User: The target is a nucleic acid-binding protein from Actinomycetes.

Target sequence: MTRFVIGADVAFRLAAERSAVDAGHQLVAPTLLRSQLLTQLYQAVRRGELTKKEADGRLDYVRSLRIRLLGDRVLQAVAWRIADQLGWPDTYDAEYVALTQLQADAFVTLDTALADAVRDLVTVAPYDALS

Starting nanobody, numbered sequentially along the chain: QVQLVESGGGLVQAGGSLRLSCAASGFTFSIVLTWWYRQAPGKEREWVAAILEEEGRSWYADSVKGRFTISRDNAKNTVYLQMNSLKPEDTAVYYCNVLVEDDDDDAADYWGQGTQVTVSA

This is the structural model for those sequences.
């Protein structure tokens, strides 16, 4: 069993494509994922890229992935440390990186700048590792 | 009383080795992660290596990969940093830091006082 932390961009892409995740994998994310995905879908509806019905369907798909969500004080402490070490202006990306250190084997993100910035702190895997 | 005590620092010639120790005592809660940091004069503190207590997974800053190894001895409640092929740019005060999780999933971290490592050319 391989444990992956997925970024909000990855969750959005999985929902858009209805891509299957290998049954031998476990998906993990910060509770922040819920808010980030919701606002990205809302914005897509506002831009006319999706209907509300389509956004609801994508939310249902992400729910079906049974992503384990975490948001405890340990995650917060590690995320703060990572953001501070990297000189980041906020802790959002650091939550995903921290959770990877604490609970997962690799981090999956579509953001190549983020992947490069954190390769000393976590193992980064490509999107297609999920299948 | 909770204590972290670093030791093993000293003066060494370039190419030499040192082993730093971070001995933890007085903790009643589980240590989740241990970090080694270093700070050279006039520079910001930077992380060096980390070890996850339960699984023993470790990570290294790019500048020390292949030369430094972090490890732990659970019986002694001690984390080690083995530093090989030392360079003058490794000269710094080295600090250990532990993250502890208590019974309520609260987190606290503790720092040692630091140990000086000096690598002469």
């Amino acid at each position: 069993m391989t444990r992956f932390v997925i970024g909000a961009d990855v969750a959005f892409r999985l929902a858009a494509e209805r891509s299957a995740v290998d049954a031998g994998h476990q998906l993990v994310a910060p509770t922040l994922l819920r808010s980030q995905l919701l606002t990205q879908l809302y914005q897509a509806v506002r831009r006319g890229e999706l209907t509300k019905k389509e956004a609801d369907g994508r939310l249902d798909y992400v729910r079906s992935l049974r992503i384990r969500l975490l948001g405890d004080r340990v995650l917060q402490a590690v995320a703060w440390r990572i953001a501070d070490q990297l000189g980041w202006p906020d802790t959002y990306d650091a939550e995903y990186v921290a959770l990877t250190q604490l609970q997962a084997d690799a981090f999956v993100t579509l953001d190549t700048a983020l992947a490069d910035a954190v390769r000393d702190l976590v193992t980064v895997a490509p999107y297609d590792a999920l299948s | 009383q909770v204590q972290l005590v670093e030791s093993g620092g000293g003066l060494v010639q370039a190419g030499g080795s040192l082993r730093l120790s971070c001995a933890a005592s007085g903790f009643t809660f589980s240590i989740v992660l241990t970090w080694w940091y270093r700070q050279a004069p006039g520079k910001e503190r930077e992380w060096v290596a980390a070890i996850l207590e339960e699984e023993g997974r470790s990570w290294y800053a790019d500048s020390v990969k292949g030369r430094f190894t972090i490890s732990r001895d659970n019986a002694k409640n001690t984390v080690y940093l083995q530093m090989n092929s030392l360079k003058p740019e490794d000269t710094a005060v080295y600090y250990c830091n532990v993250l502890v999780e208590d019974d309520d999933d609260d987190a606290a971290d503790y720092w040692g006082q630091g140990t000086q490592v000096t690598v002469s050319a």

All structures and binding effects here are predictions rather than measurements.

What happens on changing the binder's aspartate 109 to tryptophan?

Reply: Asp109, in CDR3, forms a salt bridge with the target's Arg81. The substitution is a predicted gain, and this candidate becomes the parent. Trp109 lies against the target's Val78 and Arg81 and hydrogen-bonds to its Ala77 backbone, while the binder's Trp35 picks up contact with target Ile82 and Gln85. Covering this helix with a broad ring is probably worth more than the charge pair.

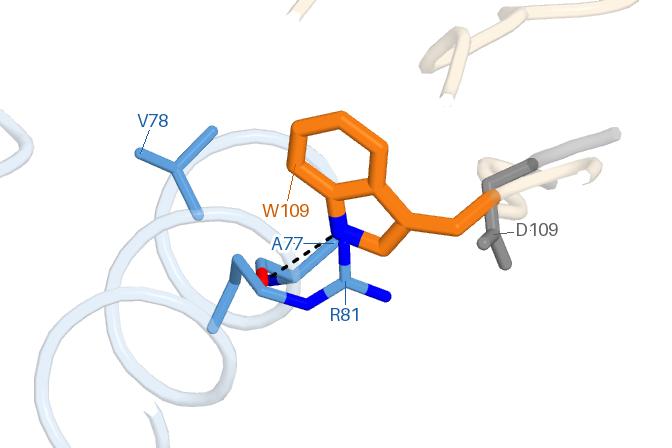
Aspartate 109 to tryptophan, with the old side chain gray, the new one orange, and target Ala77, Val78 and Arg81 blue. Throughout, dashed lines are the polar contacts of just the one model drawn; the text goes by what most predictions agree on, which may be fewer bonds.

User: What about the binder's aspartate 105 to leucine?

Reply: This CDR3 aspartate only grazes the target's Arg73. Computed binding goes down, so the parent stays. Leucine grazes the same arginine, and the contacts do not explain the loss.

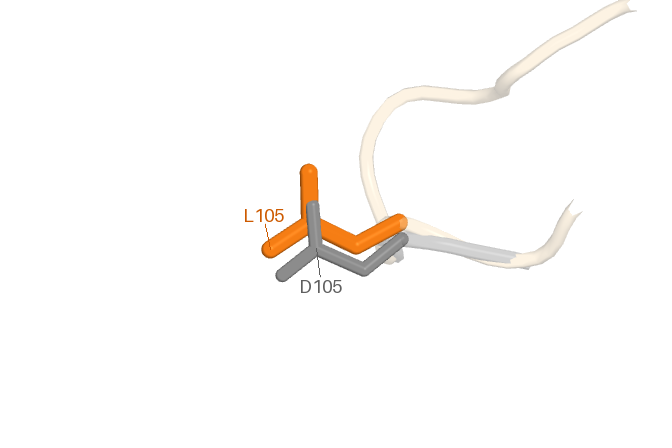
Aspartate 105 to leucine, with no target residue near enough to draw.

User: And alanine 107 to valine?

Reply: Ala107, in CDR3, rests against the target's Val74. Predicted binding is about the same, and the parent is kept. Valine also reaches target Arg73, but the binder's Glu101 loses touch with Val74, so the changes may cancel.

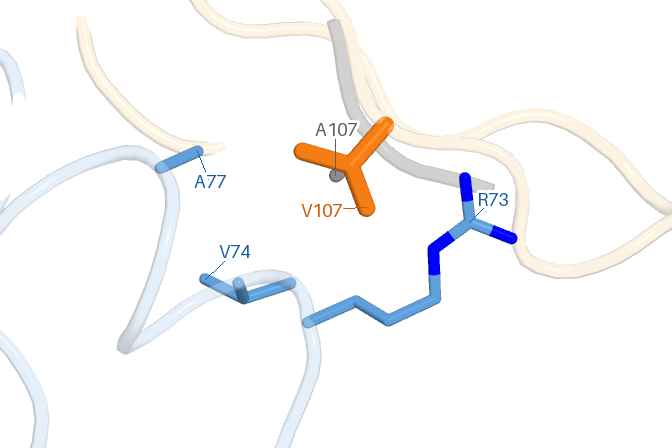
Alanine 107 to valine, beside target Arg73, Val74 and Ala77.

User: How about tryptophan 35 to tyrosine, arginine 57 to tyrosine and glutamate 101 to isoleucine together?

Reply: Trp35, in CDR1, sits against the target's Arg81, Ile82 and Gln85. Arg57, in CDR2, hydrogen-bonds to the target backbone at Gln101 and Ala104, near the like charge of target Arg3. Glu101, in CDR3, touches target Val74. The result is a large predicted loss, and the parent stays. No reliable bound arrangement emerges, so the blame cannot be assigned to any one substitution.

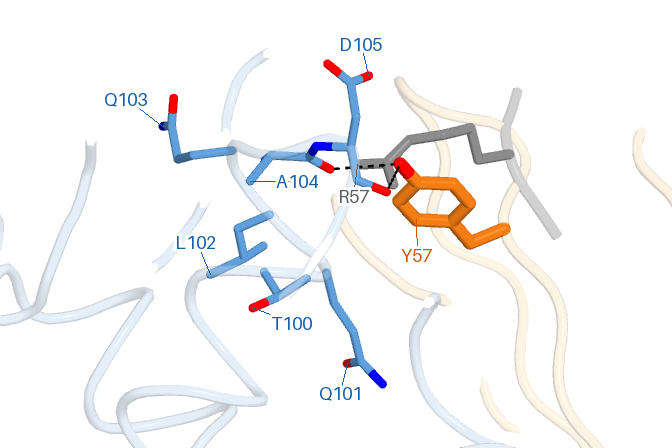
Arginine 57 to tyrosine, with the target stretch from Thr100 to Asp105.

User: What about arginine 57 to lysine, leucine 99 to methionine and aspartate 105 to glycine?

Reply: Arg57 has those same backbone bonds. In CDR3, Leu99 lightly brushes the target's Val74, Ala77 and Val78, and Asp105 grazes its Arg73. This candidate is a far poorer predicted binder and is dropped. Its placement on the target is uncertain, and the individual effects cannot be separated.

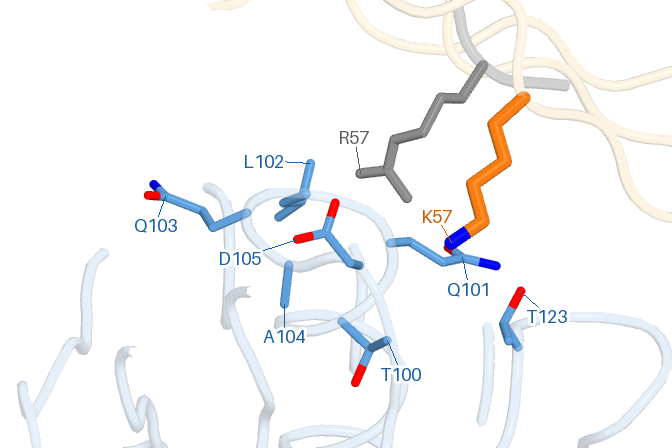
Arginine 57 to lysine, with target Thr100 through Asp105 and Thr123.

User: And leucine 99 to lysine alone?

Reply: Leu99 sits just within reach of the target's Val74, Ala77 and Val78. Computed binding goes down sharply, so leucine stays. There is no dependable model of the complex, but a charge beside these nonpolar residues would plausibly lose water without finding a partner.

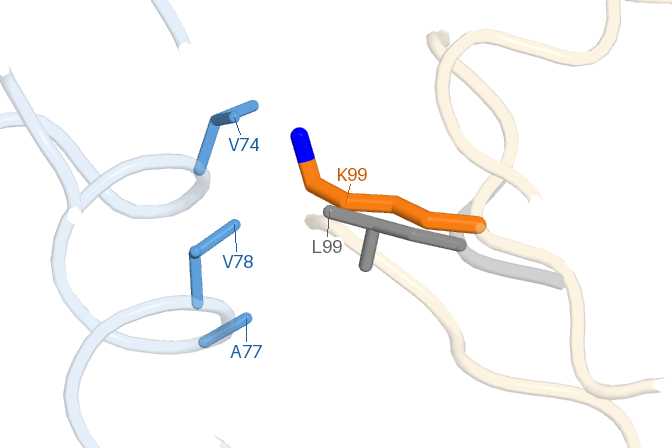
Leucine 99 to lysine, overlaid on the parent's pose beside target Val74, Ala77 and Val78.

User: What does leucine 52 to asparagine do?

Reply: Leu52, in CDR2, makes only glancing contact with the target's Gln101 and Leu102. The candidate is a better predicted binder and becomes the parent. Asn52 hydrogen-bonds to the backbone of both, suggesting that a small amide suits the exposed backbone at this helix end. Elsewhere, the binder's Trp35 and Tyr37 gain hydrogen bonds to target Gln101 and Arg81 respectively, while its Arg57 and Trp59 lose theirs to the target backbone at Gln101 and Leu121.

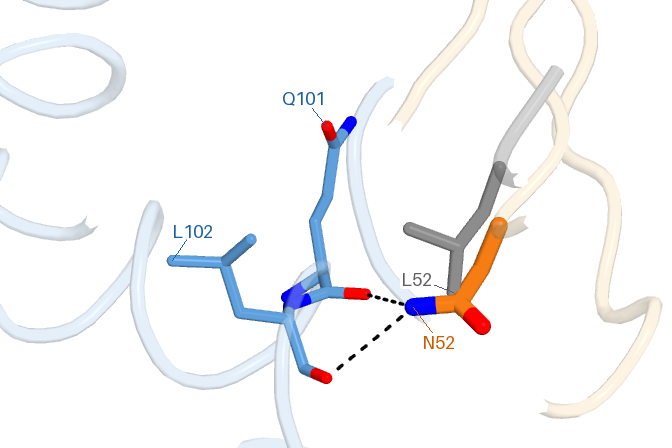
Leucine 52 to asparagine, beside target Gln101 and Leu102.

User: How about arginine 57 to lysine, asparagine 97 to serine and alanine 107 to valine?

Reply: Arg57 now bonds to the target's Ala104 backbone and forms a salt bridge with its Asp105. Asn97, in CDR3, hydrogen-bonds to target Arg81, and Ala107 touches target Val74. Computed binding goes up, and all three substitutions carry forward. Lys57 keeps the salt bridge without the backbone bond, while Ser97 and Val107 keep their predecessors' contacts. The binder's Trp111 now meets target Arg81, and its Tyr37 trades a bond to that arginine for contact with target Gln85. The fit may settle better overall, but no single substitution can take the credit.

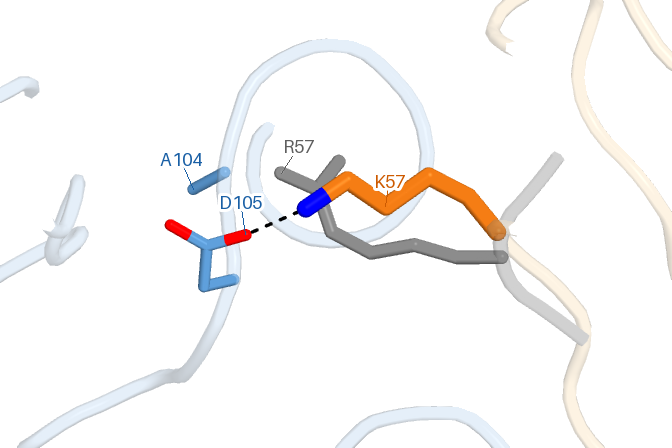
Arginine 57 to lysine, beside target Ala104 and Asp105.

User: What about aspartate 106 to asparagine?

Reply: Asp106, in CDR3, makes a salt bridge with the target's Arg73. Predicted binding hardly moves, and the parent stays. Asparagine only skims the arginine, so this bridge seems to contribute little, perhaps because water competes for it.

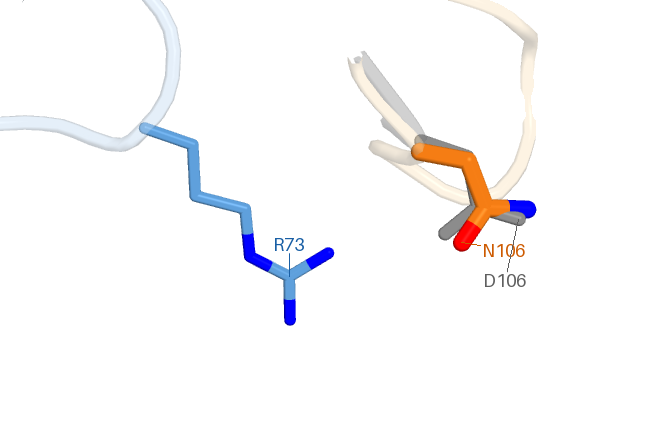
Aspartate 106 to asparagine, beside target Arg73.

User: And glutamate 54 to tyrosine, serine 97 to glycine and tryptophan 109 to histidine?

Reply: Glu54, in CDR2, has no consistent target contact. Ser97 bonds to the target's Arg81, and Trp109 engages its Ala77, Val78 and Arg81. A large predicted loss follows, leaving the parent in place. The candidate cannot be placed with confidence. Weakening the hold around Arg81 is a plausible cause, though the substitutions are not tested separately.

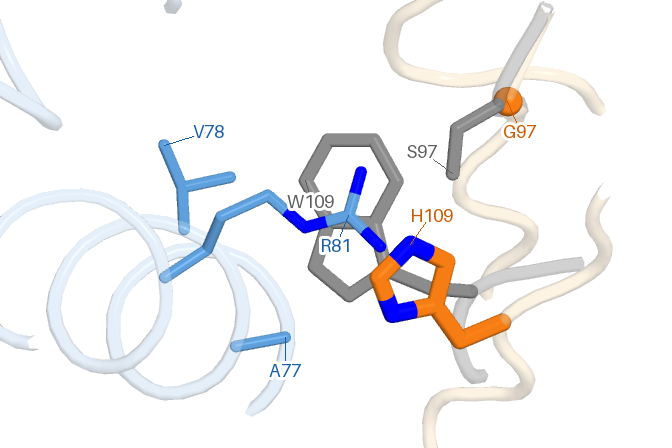
Tryptophan 109 to histidine and serine 97 to glycine, overlaid on the parent's pose with target Ala77, Val78 and Arg81.

User: What about valine 107 to leucine?

Reply: Val107 leans on the target's Val74. Computed binding goes down steeply, so valine stays. Leucine touches target Arg73 and Val74, while the binder's Asp106 loses its salt bridge to Arg73. Losing that bridge costs little in the Asn106 candidate, so the likelier problem is a longer side chain crowding a spot that accepts alanine or valine.

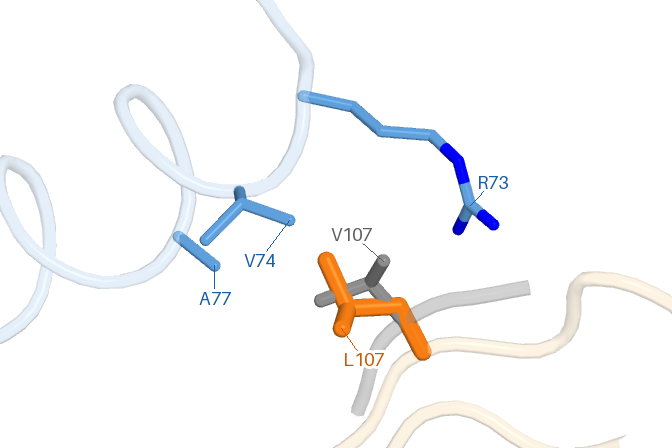
Valine 107 to leucine, beside target Arg73, Val74 and Ala77.

User: And glutamate 55 to serine?

Reply: In the parent, this CDR2 glutamate makes no lasting contact with the target. The substitution brings a predicted gain and is carried forward. Serine makes no lasting contact either, and the binder's Asp62 stops resting against target Asp120, so the contacts leave the gain unexplained.

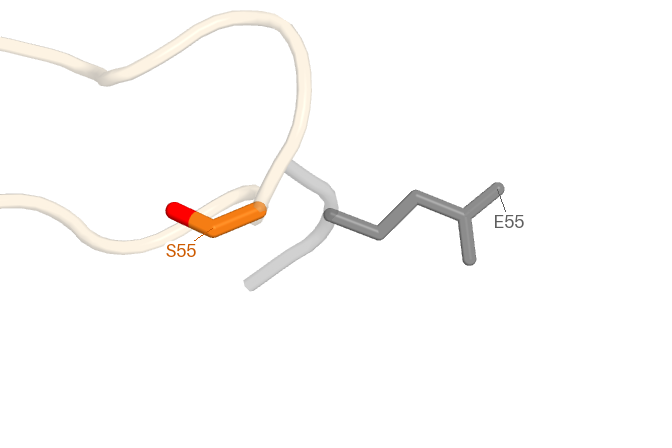
Glutamate 55 to serine, with no target residue near enough to draw.

User: What happens with tryptophan 109 to aspartate?

Reply: Trp109 covers the target's Val78 and Arg81 and bonds to its Ala77 backbone. The reversal makes a poorer predicted binder, and tryptophan stays. Aspartate restores the salt bridge with Arg81, but the ring's contacts go, and the binder's Trp35 loses hold of target Ile82 and Gln101. This supports the idea that the ring helps both directly and by seating Trp35.

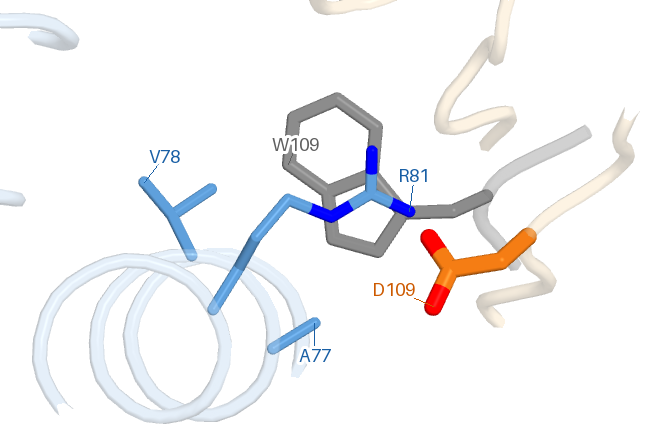
Tryptophan 109 to aspartate, beside target Ala77, Val78 and Arg81.

User: How about aspartate 104 to glycine?

Reply: Asp104, in CDR3, just brushes the target's Arg73. Computed binding is essentially unchanged, and the parent is kept. Glycine has no stable target contact, suggesting that the original touch matters little.

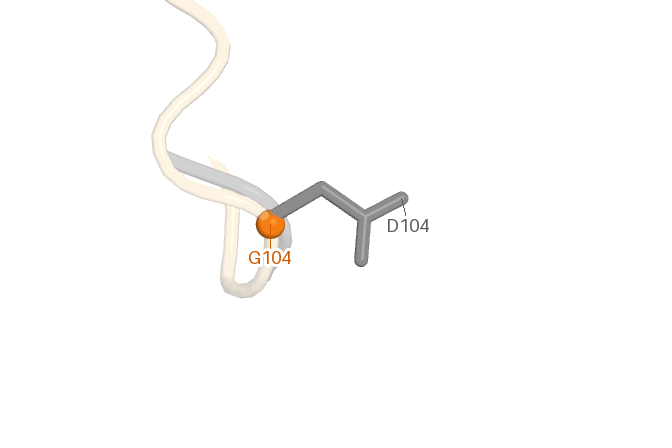
Aspartate 104 to glycine, with no target residue close enough to show.

User: And valine 32 to threonine, serine 97 to leucine and aspartate 104 to serine?

Reply: Val32, in CDR1, skims the target's Val74 and Leu102, Ser97 hydrogen-bonds to its Arg81, and Asp104 brushes its Arg73. Together the substitutions give a predicted loss, so the parent stays. Thr32 skims only Leu102, and Ser104 has no regular contact. Leu97 presses against Arg81 without a hydrogen bond, and the binder's Trp111 loses that arginine. Disturbing the arginine's surroundings may be the cost, though this candidate does not isolate it.

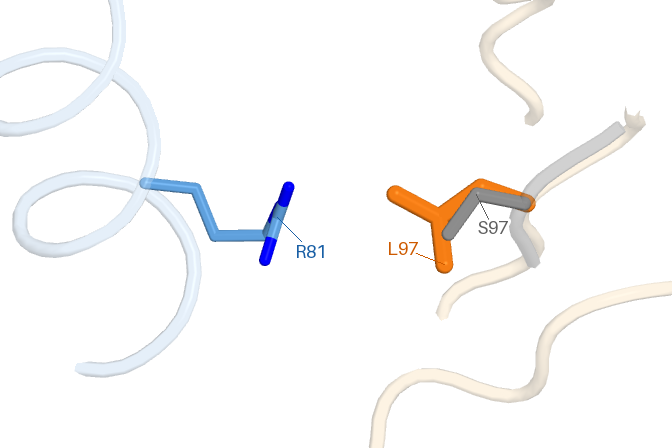
Serine 97 to leucine, beside target Arg81.

User: Which design comes out best overall?

Reply: It combines Asn52, Ser55, Lys57, Ser97, Val107 and Trp109, and is a far better predicted binder than the start, with a confidently modelled interface.

Final sequence: QVQLVESGGGLVQAGGSLRLSCAASGFTFSIVLTWWYRQAPGKEREWVAAINEESGKSWYADSVKGRFTISRDNAKNTVYLQMNSLKPEDTAVYYCSVLVEDDDDDVAWYWGQGTQVTVSA

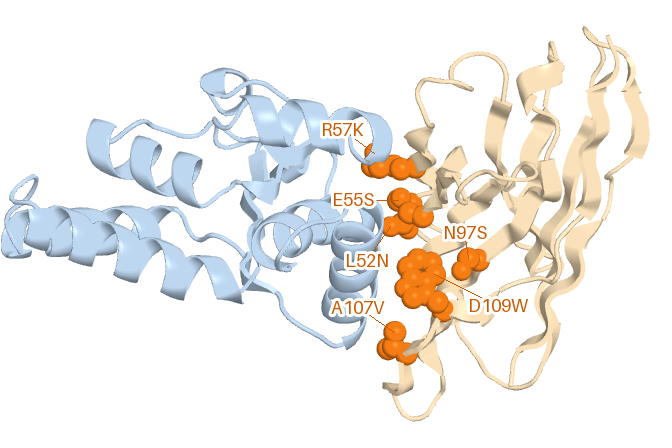
The whole final complex, with the target pale blue, the binder pale orange, and side chains that differ from the start as orange spheres.

User: What does this target want from a binder?

Reply: The predictions favor aromatic cover over the target helix from Ala77 to Gln85, supplied by the binder's Trp35, Tyr37, Trp109 and Trp111. Binder Trp47 and Trp59 extend that cover to target Leu121. The clearest single preferences at the interface are tryptophan over aspartate at binder position 109 and a backbone-bonding asparagine at 52.

Small, polar Ser97 facing target Arg81 and positive Lys57 facing target Asp105 are favored only as part of a combination. Serine is preferred to glutamate at binder position 55, for no evident reason.

On the binder, the predictions argue against lysine in place of nonpolar Leu99, leucine in place of Asp105, and leucine at 107, where compact alanine or valine fits. The negative charges at 104 and 106 each appear dispensable.